# A nanobody interface on the minor tail protein

The nanobody covered a surface of the minor tail protein where a helical face, bearing both nonpolar and charged side chains, lay beside β-strands and loops. All structures and effects described here came from computation, and none from experiment.

Target sequence: MASTNADRIAIAEFMAGRGNKITPHNGDPGTTGASRIGTLEGNTTWGAGSVAGTVATVVGSAVPFSIPANTTVSHYGMWNGSTFLRGYPMDNPITVGAAATSVDITPTVKYNAA

Starting nanobody: EVQLVESGGGLVQAGGSLRLSCAASGFTISSAFMDWYRQAPGKQRVVVASIFLGDVTEYSNSVKGRFTISRDNAKNTVYLQMNSLKPEDTAVYYCAALKRTGGPGKYEHYWGQGTQVTVSS

Here is the predicted structure of the unmutated complex.
């Protein structure tokens, strides 16, 4: 059943509020946070939720990482401390060339009520 | 002071059922996002069930169809009905609350101390 936009936004904001630790990954994190790139991690600050159609979205502040040379960032993970919450694919995977490069990850949490 | 107190854990045979309770004090559960997490021996703590505003529920694939999260706002209590229990459901189960304390990014996390569930084969 359809939810109100206020409810969709509230749910997305609570889902984002579960944690704010972001990790870059060179593969699918699965259900355990697998494929982390080293020990890289950083914290986002979640913004206010918004809705388009039936999808509520919460966008976090960009998190910079110094990604090693010749490394692909294909996914990112979301954590609360040591508790893995979920993984997300990057919209566009990023492959760092011959020198370590700063890559920003701007995480999003989405809730879609049918 | 916010407290979450889990109860209802114990030893149960495979195929059996348990009902966990999480009694909350110091805040109203109807205004919070409530989760059940579990941590099996040697594993990371993971979310298994969530109850959102408007009583929308979400489950991990490993428990979907067997576990049911619910709440009783009058008793300020969240429940986890666990049916068709398997040995792999053996874990410490934690109740967690996420309470918004202001604008975006302003949340407080609260955890109970956990209740042990052991499922024997």
């Amino acid at each position: 059943m359809a939810s109100t936009n206020a409810d969709r936004i509230a749910i997305a904001e609570f889902m984002a509020g579960r944690g704010n630790k972001i990790t870059p990954h060179n593969g699918d994190p699965g259900t355990t946070g697998a494929s982390r790139i080293g020990t890289l991690e950083g914290n986002t600050t979640w913004g206010a939720g918004s809705v388009a159609g039936t999808v509520a979205t919460v966008v976090g502040s960009a998190v910079p990482f110094s990604i090693p040379a010749n490394t692909t960032v294909s996914h990112y993970g979301m954590w609360n401390g040591s508790t893995f919450l979920r993984g997300y694919p990057m919209d566009n995977p990023i492959t760092v060339g011959a020198a370590a490069t700063s890559v920003d990850i701007t995480p999003t949490v989405k809730y879609n009520a049918a | 002071e916010v407290q979450l107190v889990e109860s209802g854990g114990g030893l149960v045979q495979a195929g059996g059922s348990l009902r966990l309770s999480c009694a909350a004090s110091g805040f109203t559960i109807s205004s919070a996002f409530m989760d059940w997490y579990r941590q099996a021996p040697g594993k990371q703590r993971v979310v298994v069930a969530s109850i959102f505003l408007g009583d929308v529920t979400e489950y991990s694939n490993s428990v979907k169809g067997r576990f049911t999260i619910s709440r009783d706002n009058a008793k300020n209590t969240v429940y986890l009905q666990m049916n068709s229990l398997k040995p792999e459901d053996t874990a410490v189960y934690y109740c967690a609350a996420l309470k918004r304390t202001g604008g975006p990014g302003k949340y407080e996390h609260y955890w109970g101390q956990g209740t042990q569930v052991t499922v024997s084969s």

Numbering runs sequentially along each chain and follows no antibody scheme. Each variant was built on and compared with the best design up to that point, called the parent.

## The helix face and its rims

G105L, in CDR3, was predicted to boost binding. The starting nanobody could not be placed reliably on the target, whereas the variant docked with its leucine against target E13, W46 and G47. A nonpolar side chain in place of flexible glycine may have anchored CDR3 between the helix and the adjacent loop. This variant became the parent.

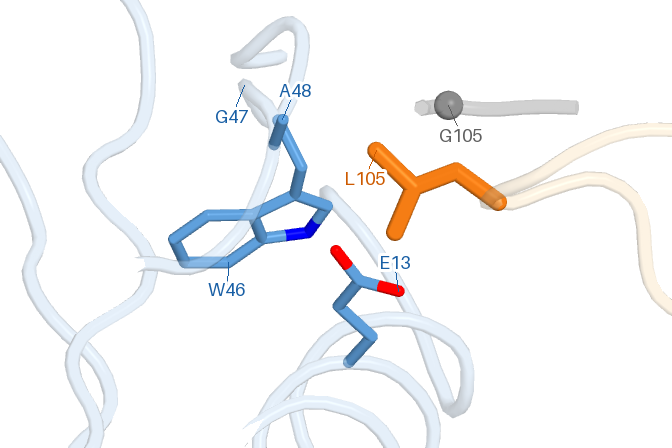
G105L is shown with target E13, W46, G47 and A48, with the old residue in gray, the new one in orange and the target residues in blue. Only one of the repeated predictions is pictured each time, with dashes for its possible hydrogen bonds; some don't hold up in repeat predictions, and the text doesn't count them.

With L98W/H109W, computed binding went down sharply. In the parent, binder L98 rested on target F14, G17 and R18, while binder H109 hydrogen-bonded to target N80 and the backbone of G17 and R18. The variant had no dependable binding mode. Two tryptophans were probably too bulky here, although their effects were not separated.

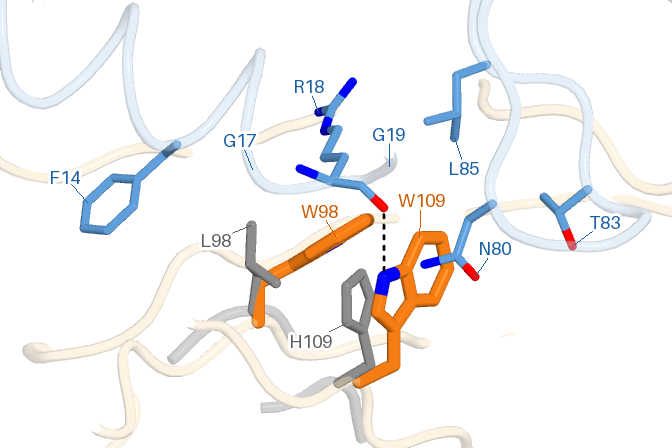
L98W/H109W is shown with target F14, G17, R18 and N80.

The CDR2 swap S50E was expected to reduce affinity greatly. The serine had hydrogen-bonded to target R18, and with glutamate the docking became uncertain. Although an acid might seem a natural partner for arginine, the longer side chain may not have fitted where the small hydroxyl did.

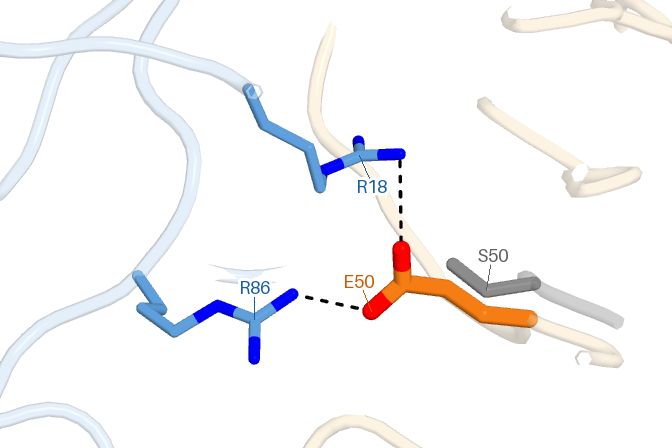
S50E is shown with target R18 and R86.

G54D left computed binding about unchanged and was not retained. The glycine had only grazed target M1, and the aspartate lay near the similarly charged target D7. Any repulsion apparently mattered little, perhaps because this CDR2 position was open to solvent.

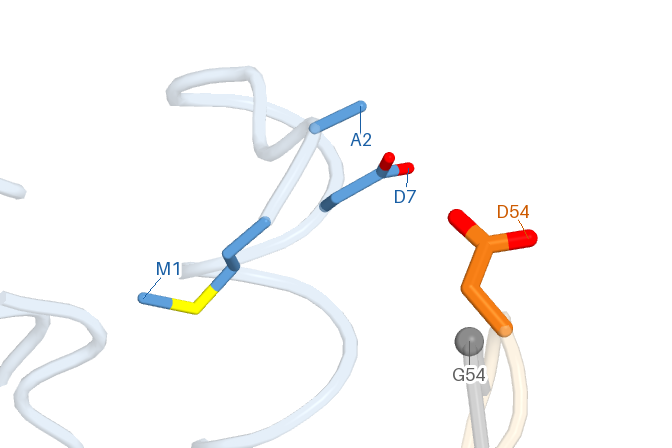
G54D is shown with target M1, A2 and D7.

L98F alone was expected to hurt. The leucine's fit against target F14, G17 and R18 gave way to a complex that could not be modelled with confidence. Since both side chains are hydrophobic, size or shape was the likely difficulty.

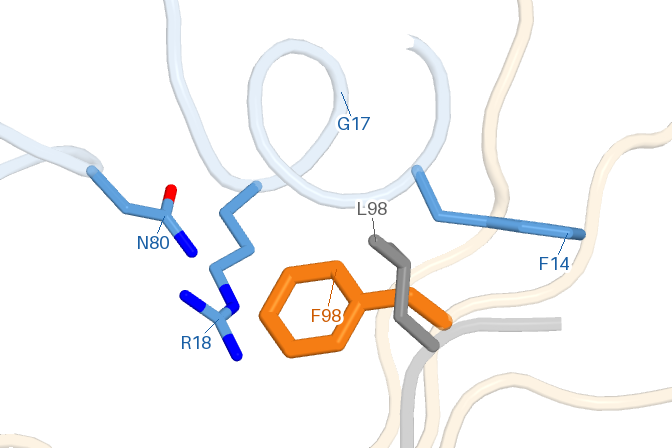
L98F is shown with target F14, G17, R18 and N80.

L105V was predicted to make little difference to binding. Valine still met target E13 and W46 and exchanged G47 for A16. Elsewhere, binder P104 reached target A48 and binder Y107 hydrogen-bonded to the target F14 backbone, while binder V47 left target L85 and binder H109 lost its bond to the target R18 backbone. Either aliphatic residue seemed to serve, and the parent kept leucine.

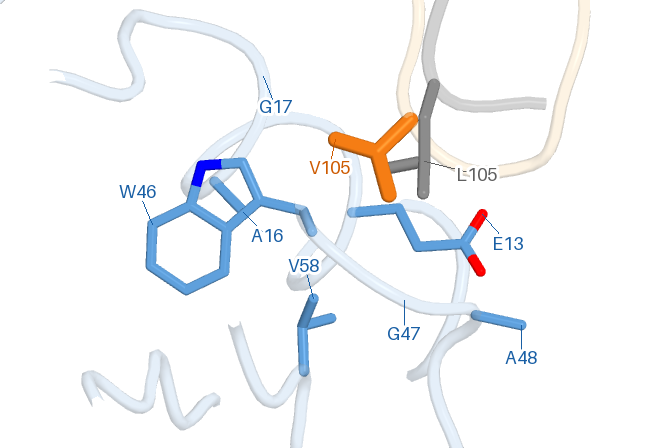
L105V is shown with target E13, A16, W46 and G47.

## Around target I11, E13 and F14

F52I/Y107F was expected to enhance affinity greatly. In CDR2, isoleucine kept the contact with target I11 but gave up M15. In CDR3, phenylalanine lay on target F14 and G17, as tyrosine had, and also reached E13. A smaller side chain at 52 or the loss of the hydroxyl at 107 may have let the loops settle against the helix, but neither swap was tested alone. Both were carried forward.

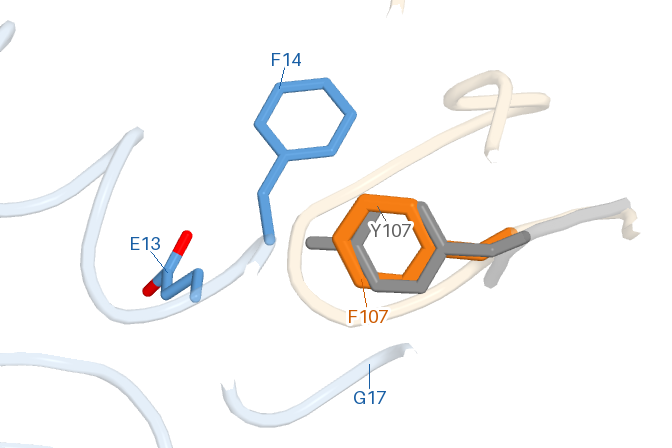
Y107F is shown with target E13, F14 and G17.

L98T/R100Y was predicted to diminish binding severely. The parent had placed L98 against target F14, G17 and R18 and paired R100 with target E13 in a salt bridge, but the variant found no well-defined position. Reduced nonpolar surface, the missing charge or both could have been responsible.

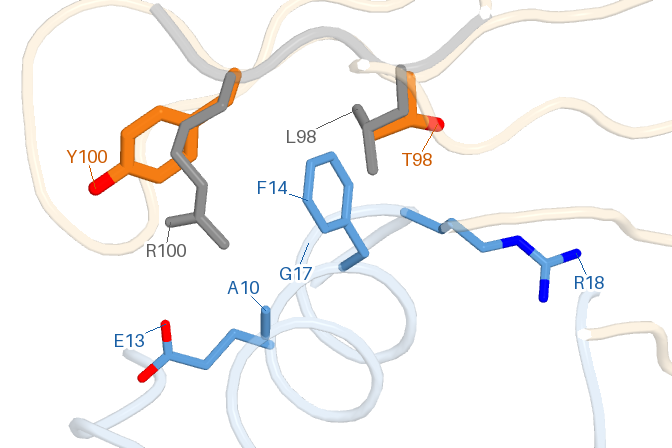
L98T/R100Y is shown with target E13, F14, G17 and R18.

Computed binding also went down steeply with R100F alone. Phenylalanine could not replace the salt bridge to target E13, and no reliable complex emerged. This suggested that the positive charge at this CDR3 position mattered more than added hydrophobic surface.

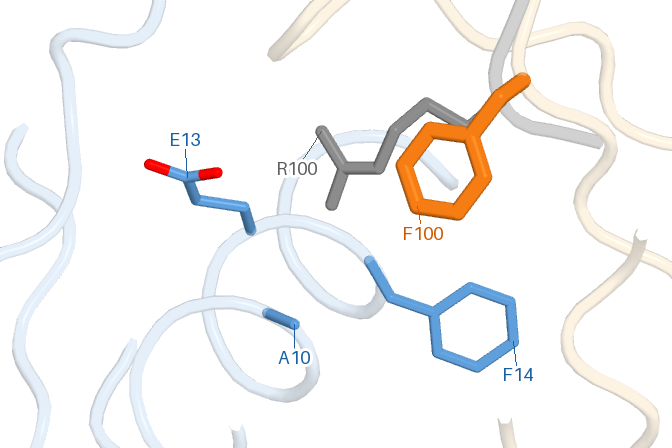
R100F is shown with target A10, E13 and F14.

## The patch around target R18

F33L, in CDR1, was predicted to boost binding strongly and entered the parent. Phenylalanine had touched target F14, M15 and R18, and leucine kept only F14 and R18. However, binder I52 gained target M15, binder R100 gained target F14, and framework S62 met target T31. The smaller side chain may have allowed the surrounding surfaces to come closer.

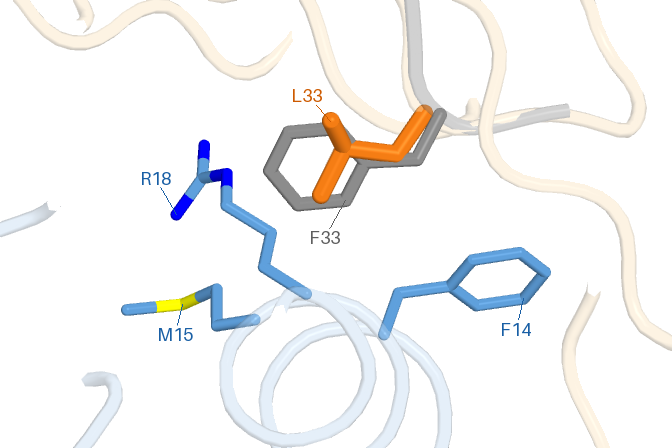
F33L is shown with target F14, M15 and R18.

H109T was expected to reduce affinity. Histidine had leaned on target R18 and hydrogen-bonded to N80, whereas threonine, probably too short, scarcely reached either. Binder L105 picked up target A48, but binder S62 lost target T31.

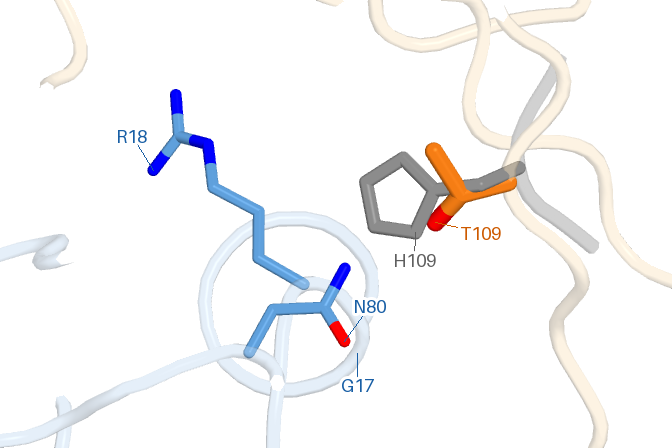
H109T is shown with target G17, R18 and N80.

L33Y was expected to hurt considerably. Tyrosine contacted target M15 as well as F14 and R18, as phenylalanine once had. Meanwhile, binder I52 moved from target M15 to F14, binder L53 lost target A10, and framework V46 lost target F84. An aromatic ring here thus appeared to add local contact at the expense of the wider fit.

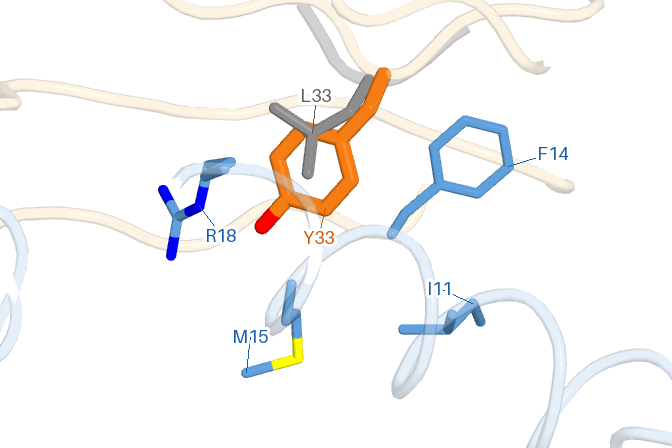
L33Y is shown with target I11, F14, M15 and R18.

A large drop in computed binding followed L98R. Leucine had occupied the space by target F14, G17 and R18, and the arginine variant could not be docked convincingly. A long, positive side chain was presumably ill suited to a snug site beside the target's own arginine.

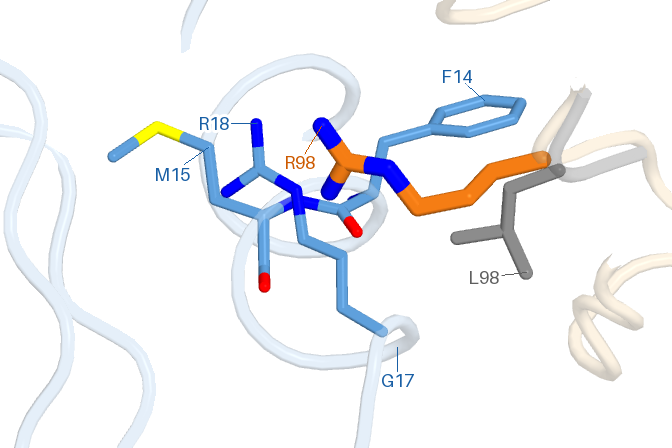
L98R is shown laid onto the parent's pose, with target F14, M15, G17 and R18.

L33N/H109T was predicted to diminish binding greatly. The swaps replaced the leucine on target F14 and R18 and the histidine bonded to target N80, leaving the nanobody's placement unresolved. H109T alone had cost less in the same parent, so the polar asparagine probably added to the loss.

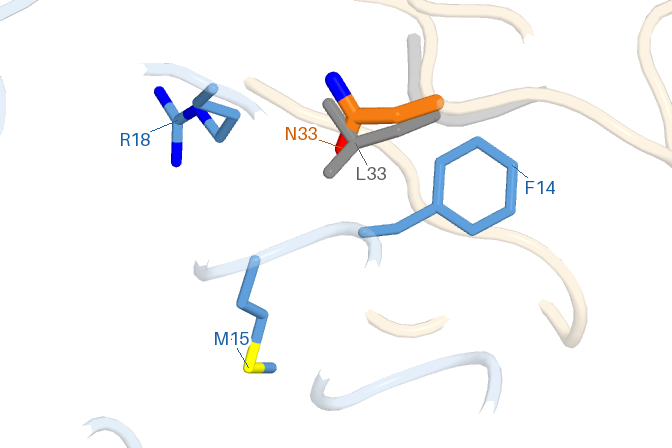
L33N is shown with target F14, M15 and R18.

## CDR2 and neighbouring helix contacts

With L53F, computed binding went down. The ring kept leucine's contacts with target A10, I11 and F14 and added D7. Binder E58 gained target M15, while framework V46 lost target F84. These contacts did not clearly explain the decline.

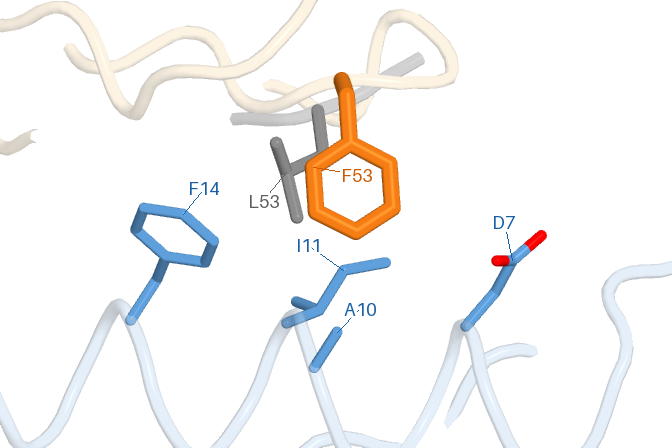
L53F is shown with target D7, A10, I11 and F14.

I52V was expected neither to help nor to hurt, and isoleucine stayed in the parent. Valine remained on target I11 and traded M15 for F14. Binder L53 shifted from target A10 and F14 to D7, binder R100 lost target F14, and binder E58 gained target M15. The packing seemed able to rearrange around either branched side chain.

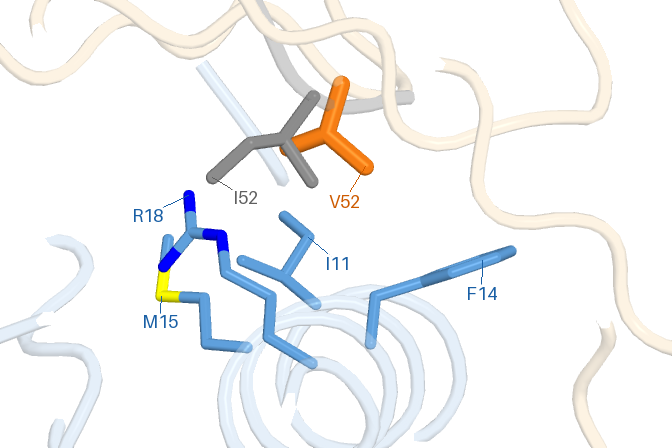
I52V is shown with target I11, F14, M15 and R18.

L33N/L98F was expected to reduce affinity sharply. Both leucines had lain against target F14 and R18, and without them no trustworthy arrangement was obtained. The result agreed with the cost of L98F in an earlier parent, though each swap's share here was unknown.

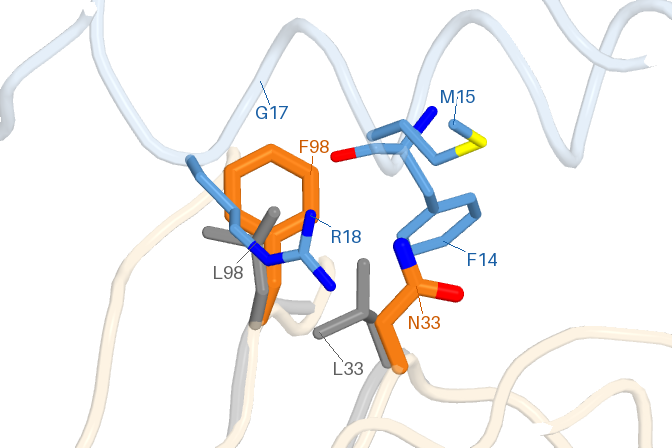
L33N/L98F is shown laid onto the parent's pose, with target F14, M15, G17 and R18.

L33K/R100T was predicted to diminish binding severely. It put a positive charge where leucine had met target F14 and R18, and removed the arginine that bridged to target E13 and touched F14. The binding mode became uncertain, and either swap could have contributed.

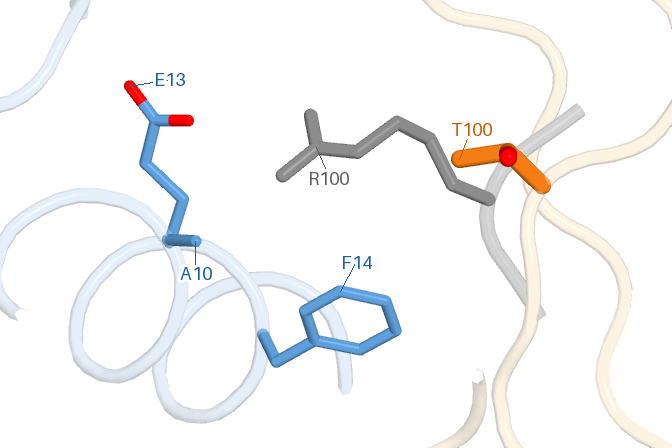
R100T is shown laid onto the parent's pose, with target A10, E13 and F14.

## The interface as a whole

The best design carried F33L/F52I/G105L/Y107F. Its complex was modelled with confidence, and its predicted binding was far better than that of the starting nanobody.

Final nanobody: EVQLVESGGGLVQAGGSLRLSCAASGFTISSALMDWYRQAPGKQRVVVASIILGDVTEYSNSVKGRFTISRDNAKNTVYLQMNSLKPEDTAVYYCAALKRTGGPLKFEHYWGQGTQVTVSS

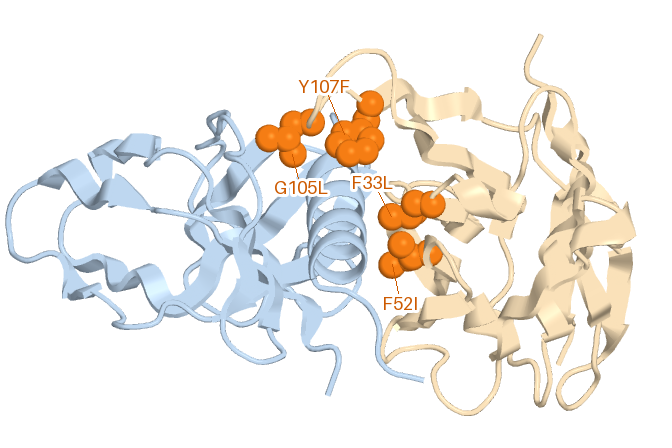
The final complex is shown with the target in pale blue, the binder in pale orange and the side chains that differ from the start as orange spheres.

The predictions favored a binder that surrounded target F14 and R18 with moderately sized nonpolar side chains, with leucine the best residue tried at both 33 and 98. Along the same helix, they favored leucine over phenylalanine at binder position 53 and accepted isoleucine or valine at 52. Binder F107 was favored only as tested, together with I52. Leucine or valine at 105 extended the interface to target W46.

The preferred polar contacts were binder R100 with target E13, the small binder S50 with target R18, and binder H109 with target N80. The final model also held salt bridges from binder D35 to target R18 and from binder E58 to target R86, plus backbone hydrogen bonds from framework R45 and V47 to target F84, though these positions were never varied.

The predictions argued against aromatic rings at binder positions 33, 53 and 98, arginine at 98, glutamate at 50, and the loss of R100 or H109. Asparagine and lysine at 33 also fared poorly, although only in paired swaps. Overall, they favored compact aliphatic packing on the helix, with the surrounding salt bridges and hydrogen bonds preserved.